The target is a sensory transduction regulator from Rhodobacterales, or possibly one domain of it. Its binding site is a largely nonpolar patch where a helix meets neighboring strands and loops.

Target sequence: MLRTLALTLCLFPVTLTAQESEPAMTAPRMAEIVLALDAEAQITANGIEFTVDDVPVLIVMDVRADRMRAMVPIRAATEMTPEEMLRVMQANFDTALDARYAIAGDRLWGVFIHPLSPLEKDQLISGIAQTVNIANTYGTLFTGGAAQFGAGDSGALQRKLLEDLLEKGQDI

Starting minibinder, 73 residues: MKSLNEAADEVGKNVKTGEELLAAAEEILSLDYSDEEKAAVRVIMKAVKKRGSKQPVSQKVKSLKLLLKIIEQ

Co-folded model of the target and the binder:
């Protein structure tokens, strides 16, 4: 005695209700996000100037080219030794993630560079946090030699900064 | 209708308080400026309302004009 169970499998495409796409990043939206991170942020002829964790940050946008960069000044590049420059290049591979050390105008910078319009709010906040973090941890590159960067030490500080900034950005 | 830059100049000359700035901004939002121009105005309005902001009204108007310049590049 066989019971025939006819299961009609409805193969409707399952449209996952993804969170609605966030609006394209624009100069006003960038300024809005930055003002949530720092109420004292200033829009100047240079771009948007603000402070995160006592670190000065400058955001510059090129709307025509659809690009942005967040920049943190670190030190005079003319005072860096070849050994220090090598260590910085290694840190770009090992620890800087989406930010990087760079030299321009005889100065060492932390930078985060991205196309403007596809940049989402949390990606921007993460990029800012990473850029501030590599500026804050620059001095530790030259202590301990080839010592392990404990994922706990560097990672925990970066994670805390990111969480703090994301909380400030939640109002947007 | 005057340009938003011209409107911002008149606001800078005539407005002394955050309350006056918000009222002027609401008038601007009721007019036929572009969506991106209105977004810039709304950013400045939010900055006026934000607790902890200490920038004077004149600085907020200057910020609006600079933001408009970035939009127009």
């Amino acid at each position: 005695m066989l019971r025939t169970l006819a299961l009609t499998l409805c193969l409707f495409p399952v449209t996952l209700t993804a969170q609605e796409s966030e609006p394209a990043m624009t100069a006003p939206r960038m300024a809005e996000i930055v003002l949530a991170l720092d109420a004292e942020a200033q829009i100047t002829a240079n771009g948007i100037e603000f402070t995160v964790d006592d670190v000065p940050v400058l955001i510059v946008m090129d709307v025509r080219a659809d690009r942005m960069r967040a920049m943190v000044p670190i030190r005079a590049a003319t005072e860096m030794t070849p050994e220090e420059m090598l260590r910085v290049m290694q840190a770009n591979f090992d620890t800087a993630l989406d930010a990087r050390y760079a030299i321009a105008g005889d100065r060492l910078w932390g930078v985060f560079i991205h196309p403007l319009s596809p940049l989402e709010k949390d990606q921007l906040i993460s990029g800012i946090a990473q850029t501030v973090n590599i500026a804050n941890t620059y001095g530790t590159l030259f202590t301990g030699g080839a010592a392990q960067f404990g994922a706990g030490d560097s990672g925990a500080l970066q994670r805390k900064l990111l969480e703090d900034l994301l909380e400030k950005g939640q109002d947007i | 209708m005057k340009s938003l830059n011209e409107a911002a100049d008149e606001v800078g000359k005539n407005v002394k308080t955050g309350e006056e700035l918000l009222a002027a901004a609401e008038e601007i939002l009721s007019l036929d400026y572009s969506d991106e121009e209105k977004a810039a105005v709304r950013v400045i309005m939010k900055a006026v309302k934000k607790r902890g902001s200490k920038q004077p009204v004149s600085q907020k108007v200057k910020s609006l004009k600079l933001l408009l310049k970035i939009i127009e590049q």

The structures and binding outcomes here are all predictions, with no experimental measurements behind them. Each variant is built on and compared with the working design, the best so far.

## Variant 1

Q: The binder's Glu36, in helix 3, rests against target Pro28. What does Glu36→His do?

A: Predicted affinity falls sharply. Histidine only grazes Pro28, and the binder's distant Gln73 loses its contacts with target Met61 and Val63, suggesting that the whole binder shifts.

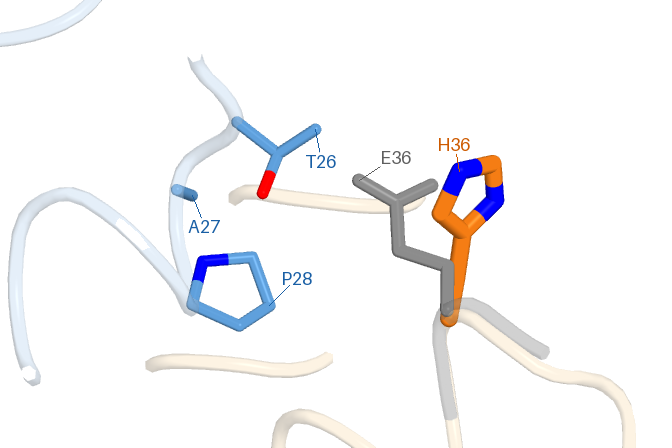
Glu36→His near target Thr26 and Pro28, with the old side chain gray, the new one orange and target residues blue. Only one of the repeated predictions is pictured each time, with dashes for its possible hydrogen bonds; the discussion ignores those that don't recur across predictions.

## Variant 2

Q: Ile70, in binder helix 4, touches target Ala27 and Met61. How does Ile70→Leu fare?

A: Computed binding holds about level, so isoleucine stays. Leucine keeps only Ala27. Binder Ser63 gains a hydrogen bond to the target backbone while Gln73 loses one, perhaps an even trade.

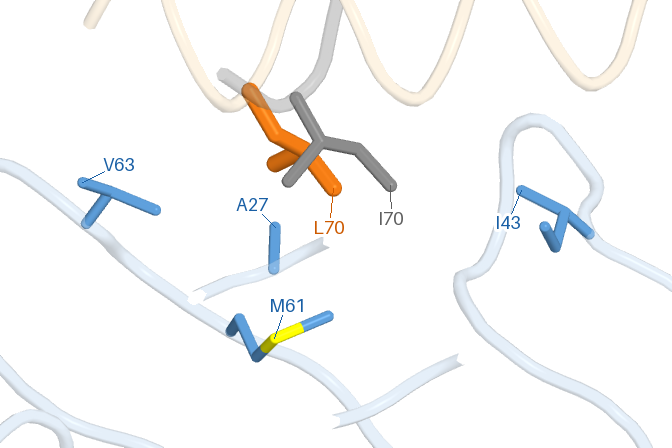
Ile70→Leu beside target Ala27, Met61 and Val63.

## Variant 3

Q: What follows Ile71→Ala, which shortens a helix 4 side chain lying against target Pro28?

A: Predicted affinity hardly moves, and the mutation is not kept. Alanine scarcely reaches the target, but new contacts may compensate: binder Ala47 meets target Leu35, and binder Arg51 hydrogen-bonds to the target backbone.

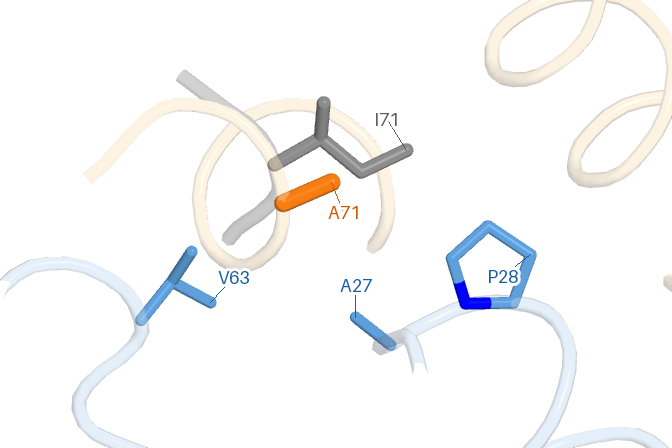
Ile71→Ala near target Ala27, Pro28 and Val63.

## Variant 4

Q: Binder Lys50 touches target Ala39, Gly52 skims that same target loop, and Gln73 contacts target Val63 and the Met61 backbone. What about Lys50→Glu, Gly52→Tyr and Gln73→Tyr together?

A: Computed binding goes down steeply. No reliable bound arrangement emerges, so contacts cannot show which mutation is responsible.

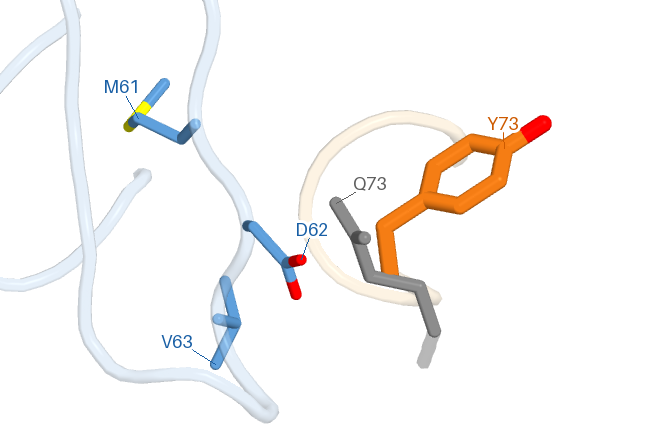
Gln73→Tyr beside target Met61, Asp62 and Val63.

## Variant 5

Q: Binder Glu36 touches target Pro28, while loop residues Arg51 and Gly52 make no firm contact. What comes of Glu36→Asn, Arg51→Ile and Gly52→Pro?

A: Predicted affinity rises, and all three enter the working design. Ile51 settles against target Ala39 and Glu40, and binder Ala47 and Lys50 reach target Leu35. Asn36 and Pro52 make little or no contact. Added nonpolar packing and a stiffer loop may help, though no mutation is tested alone.

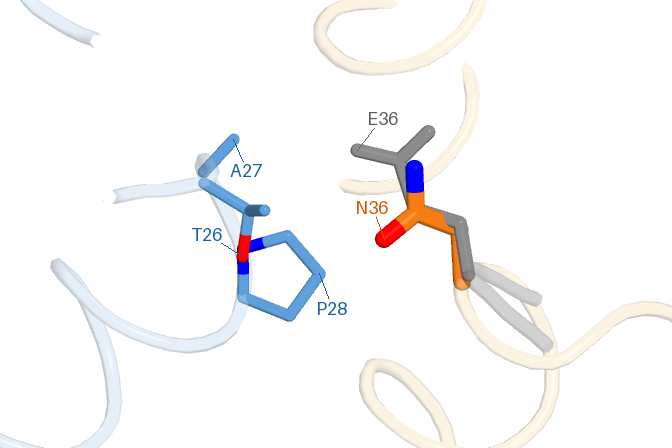
Glu36→Asn near target Thr26 and Pro28.

## Variant 6

Q: Val43, in binder helix 3, nestles against target Pro28, Ala31 and Glu32. What does Val43→Glu do?

A: Predicted affinity falls a long way, and the binder cannot be placed with confidence. Burying a negative charge beside the target's Glu32 is probably costly.

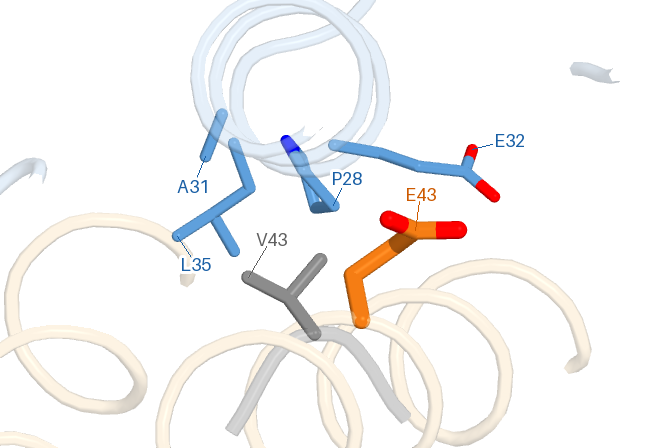
Val43→Glu, overlaid on the earlier pose, near target Pro28, Ala31 and Glu32.

## Variant 7

Q: Binder Asn36 brushes target Thr26 and Pro28, and Ile70 touches target Ala27 and Met61. How do Asn36→Glu and Ile70→Leu combine?

A: Computed binding goes up, and both are carried forward. Glu36 regains Pro28, Leu70 lies against target Ala27 and Val63, and binder Gln73 hydrogen-bonds to the target's Arg64 backbone. Leucine was neutral earlier, which hints at glutamate's contribution without isolating it.

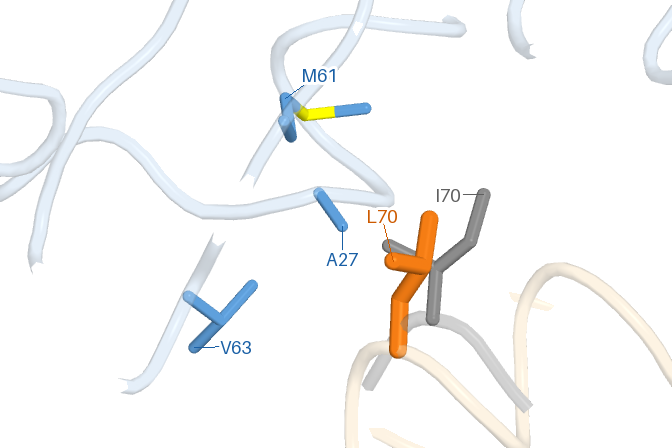
Ile70→Leu among target Ala27, Met61 and Val63.

## Variant 8

Q: Binder Ile71 still leans on target Pro28. What is the effect of Ile71→Met?

A: Predicted affinity falls, so isoleucine stays. Methionine touches the same proline, leaving the loss unexplained by contacts.

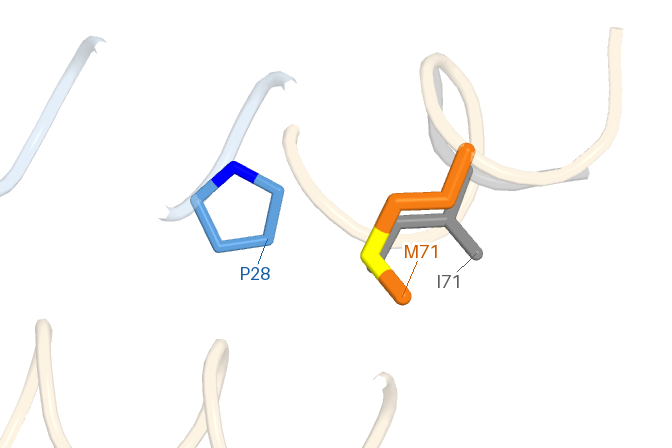
Ile71→Met beside target Pro28.

## Variant 9

Q: Along binder helix 3, Glu36 meets target Pro28, Val43 meets target Pro28, Ala31 and Glu32, and Lys50 meets target Leu35 and Ala39. What happens with Glu36→Lys, Val43→Leu and Lys50→Tyr?

A: Computed binding goes far down, with no dependable model of the complex. Leucine may crowd valine's niche, but either other mutation could be responsible.

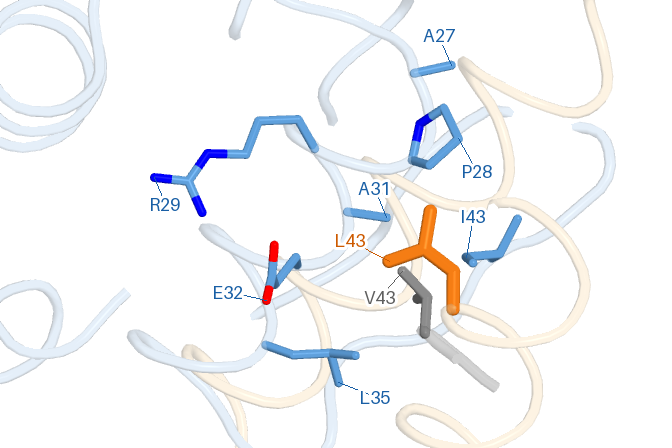
Val43→Leu, overlaid on the earlier pose, near target Pro28, Ala31 and Glu32.

## Variant 10

Q: Binder Glu36 and Val43 share target Pro28, and Leu70 spans target Ala27 and Val63. What do Glu36→Leu, Val43→Trp and Leu70→Phe bring?

A: Predicted affinity falls heavily. Leu36 moves to target Thr26, and Phe70 to target Gly47 and Met61. Trp43 leaves Pro28, reaches target Leu35 and Ile43, and hydrogen-bonds to the target's Ala31 backbone, while binder Ser63 loses its hydrogen bond. The large rings may push the helices out of position.

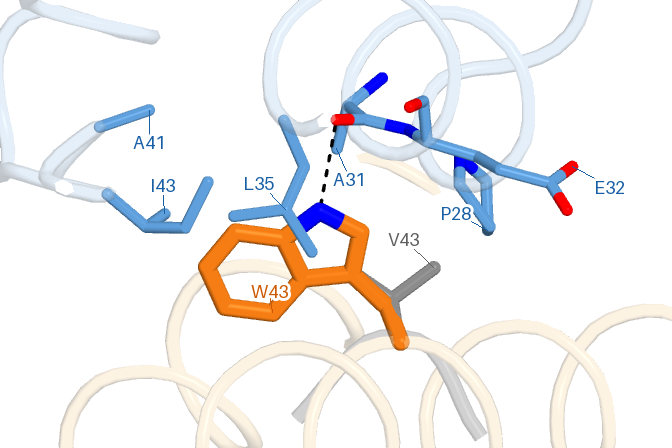
Val43→Trp among target Ala31, Glu32, Leu35 and Ile43.

## Variant 11

Q: Ala47, in binder helix 3, touches target Leu35. How does Ala47→Met fare?

A: Predicted affinity rises, and Met47 joins the working design. Its partner is still Leu35, but a long, flexible nonpolar chain probably covers that leucine more fully.

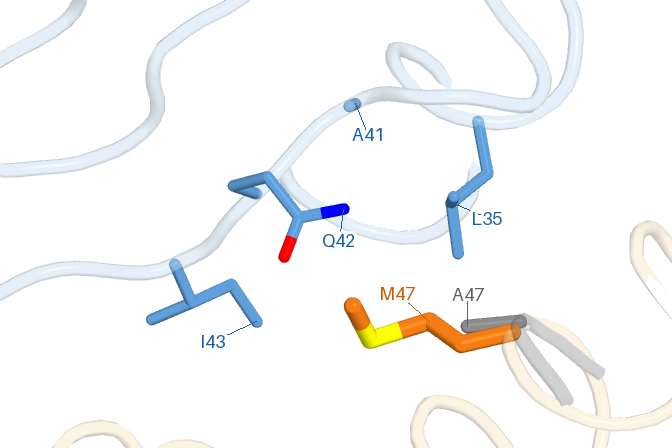
Ala47→Met near target Leu35, Ala41 and Ile43.

## Variant 12

Q: Binder Met47 and Ile51 touch target Leu35 and Glu40 respectively, and Ser63 hydrogen-bonds to the target's Ile43 backbone. What about Met47→Ile, Ile51→Lys and Ser63→Asp?

A: Computed binding goes down sharply. Ile47 keeps Leu35, but Lys51 finds no lasting partner and Asp63 only grazes Ile43. Aspartate cannot donate a hydrogen bond as serine can, one of several possible causes.

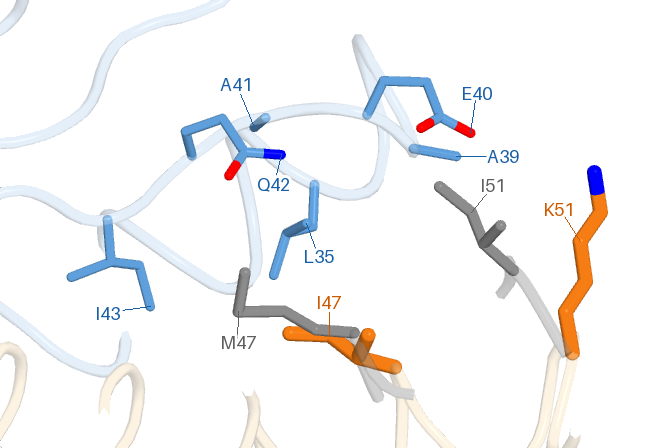
Met47→Ile and Ile51→Lys near target Leu35, Ala39 and Glu40.

## Variant 13

Q: Binder Glu36 covers target Thr26 and Pro28, Leu70 meets target Ala27 and Val63, and Gln73 hydrogen-bonds to the target backbone at Val63 and Arg64. What follows Glu36→Phe, Leu70→Phe and Gln73→Val?

A: Predicted affinity falls steeply, and the binder's placement becomes uncertain. Valine lacks glutamine's hydrogen-bonding amide and the rings may be too bulky, but these effects cannot be separated.

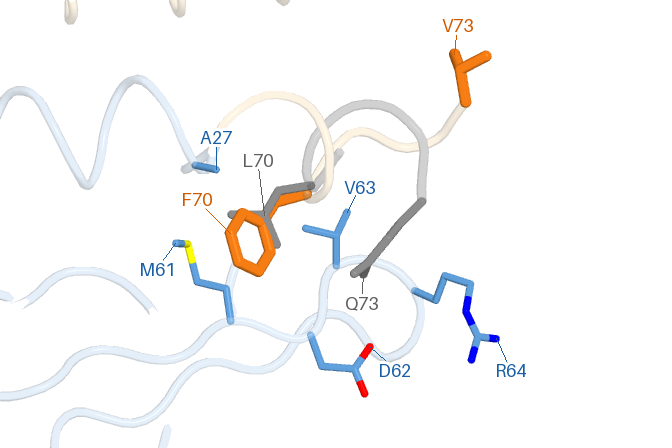
Leu70→Phe and Gln73→Val near target Ala27, Val63 and Arg64.

## Variant 14

Q: With binder Met47 lying on target Leu35, what does Met47→Val do?

A: Computed binding goes down by a wide margin. Valine still touches Leu35, while binder Lys50 trades its packing there for a hydrogen bond to the backbone. A short, β-branched side chain probably fills the space less well and suits the helix less.

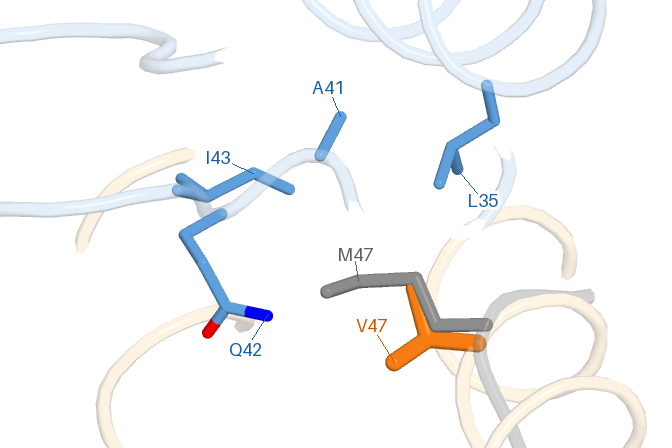
Met47→Val near target Leu35, Ala41 and Ile43.

## Variant 15

Q: Binder Lys50 touches target Leu35 and Ala39, Leu66 lies along target Ile43 to Ala45, and Ile71 meets target Pro28. How do Lys50→Glu, Leu66→Glu and Ile71→Met fare?

A: Predicted affinity is about unchanged, and the working design stands. Glu50 loses steady contact, Glu66 keeps target Ile43 and Thr44, and Met71 keeps Pro28. A new hydrogen bond from binder Ser53 to target Glu40 may help offset the losses.

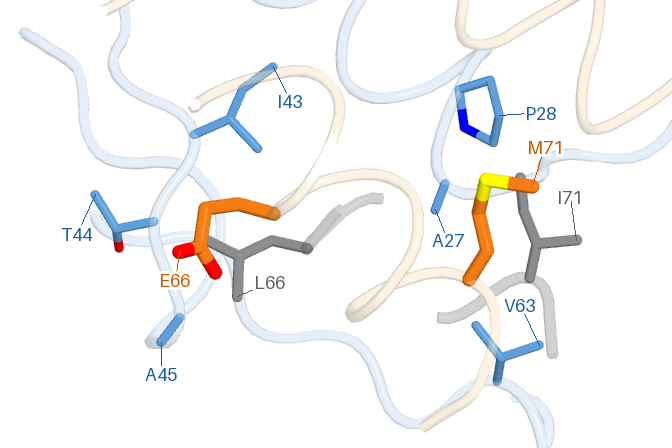
Leu66→Glu and Ile71→Met near target Pro28, Ile43 and Thr44.

## Variant 16

Q: Binder Ala40 skims target Pro28, and Val43 sits against target Pro28, Ala31 and Glu32. What comes of Ala40→Ile and Val43→Lys?

A: Computed binding goes far down, leaving no trustworthy bound structure. A long, charged side chain likely fits valine's niche poorly, though Ile40 could also interfere.

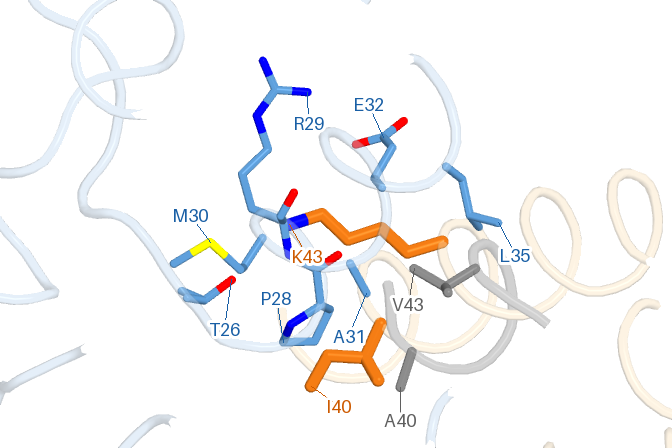
Val43→Lys and Ala40→Ile, overlaid on the earlier pose, near target Pro28, Ala31 and Glu32.

## Variant 17

Q: Binder Glu36 touches target Thr26 and Pro28, Lys50 touches target Leu35 and Ala39, and Lys60 brushes target Gln42. What about Glu36→His, Lys50→Val and Lys60→His?

A: Predicted affinity falls. His36 keeps only Thr26, Val50 keeps only Ala39, and His60 has no stable partner. Thinner coverage of Pro28 and Leu35 is a plausible cause.

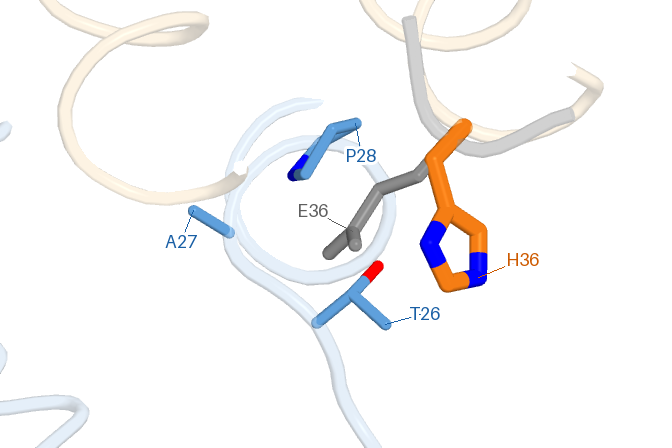
Glu36→His beside target Thr26 and Pro28.

## Variant 18

Q: Binder Leu70 rests on target Ala27 and Val63. What does Leu70→Ile do?

A: Computed binding stays much the same, so leucine remains. Isoleucine exchanges Val63 for target Met61, and binder Gln73 shifts a hydrogen bond from target Arg64 to Met61. Either isomer seems to fit.

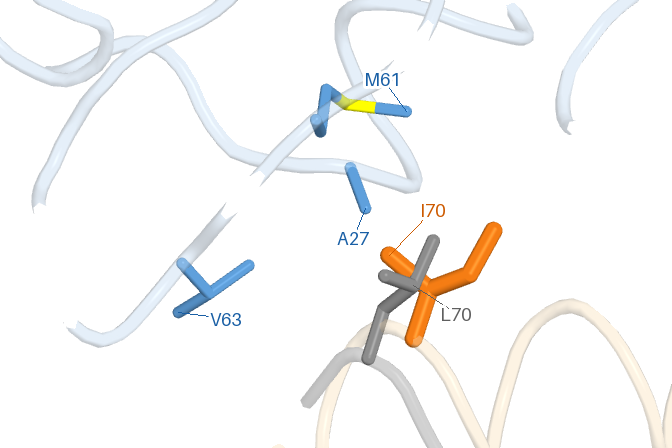
Leu70→Ile among target Ala27, Met61 and Val63.

## What the target wants

The best design is variant 11, carrying Ala47→Met, Arg51→Ile, Gly52→Pro and Ile70→Leu. Its predicted affinity is far above that of the starting design.

Final sequence: MKSLNEAADEVGKNVKTGEELLAAAEEILSLDYSDEEKAAVRVIMKMVKKIPSKQPVSQKVKSLKLLLKLIEQ

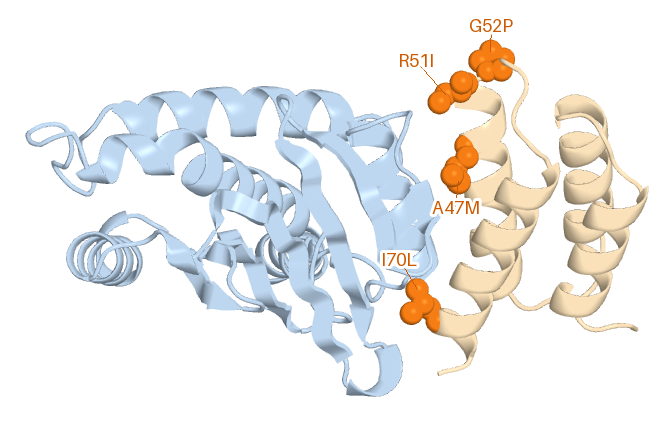
The final complex, with the target pale blue, the binder pale orange and side chains that differ from the start as orange spheres.

The predictions favor closely fitted nonpolar side chains on binder helix 3: a compact valine at 43 against target Pro28, Ala31 and Glu32, and methionine rather than alanine or valine at 47 against target Leu35. Around them, binder Glu36 covers target Pro28, and Lys46 forms a salt bridge with target Glu32, although Lys46 is never varied. The binder's loop residues Ile51 and Pro52 are supported only in combination.

On helix 4, the favored design lays Leu66 and Leu67 over target Ile43, accepts leucine or isoleucine at 70, and keeps isoleucine at 71. Polar Ser63 and the terminal Gln73 add hydrogen bonds to the target backbone.

The predictions argue against glutamate at binder position 43, valine at 47 and histidine at 36. Other large residues at 43 and phenylalanine at 70 also look unfavorable, though they appear only alongside other mutations.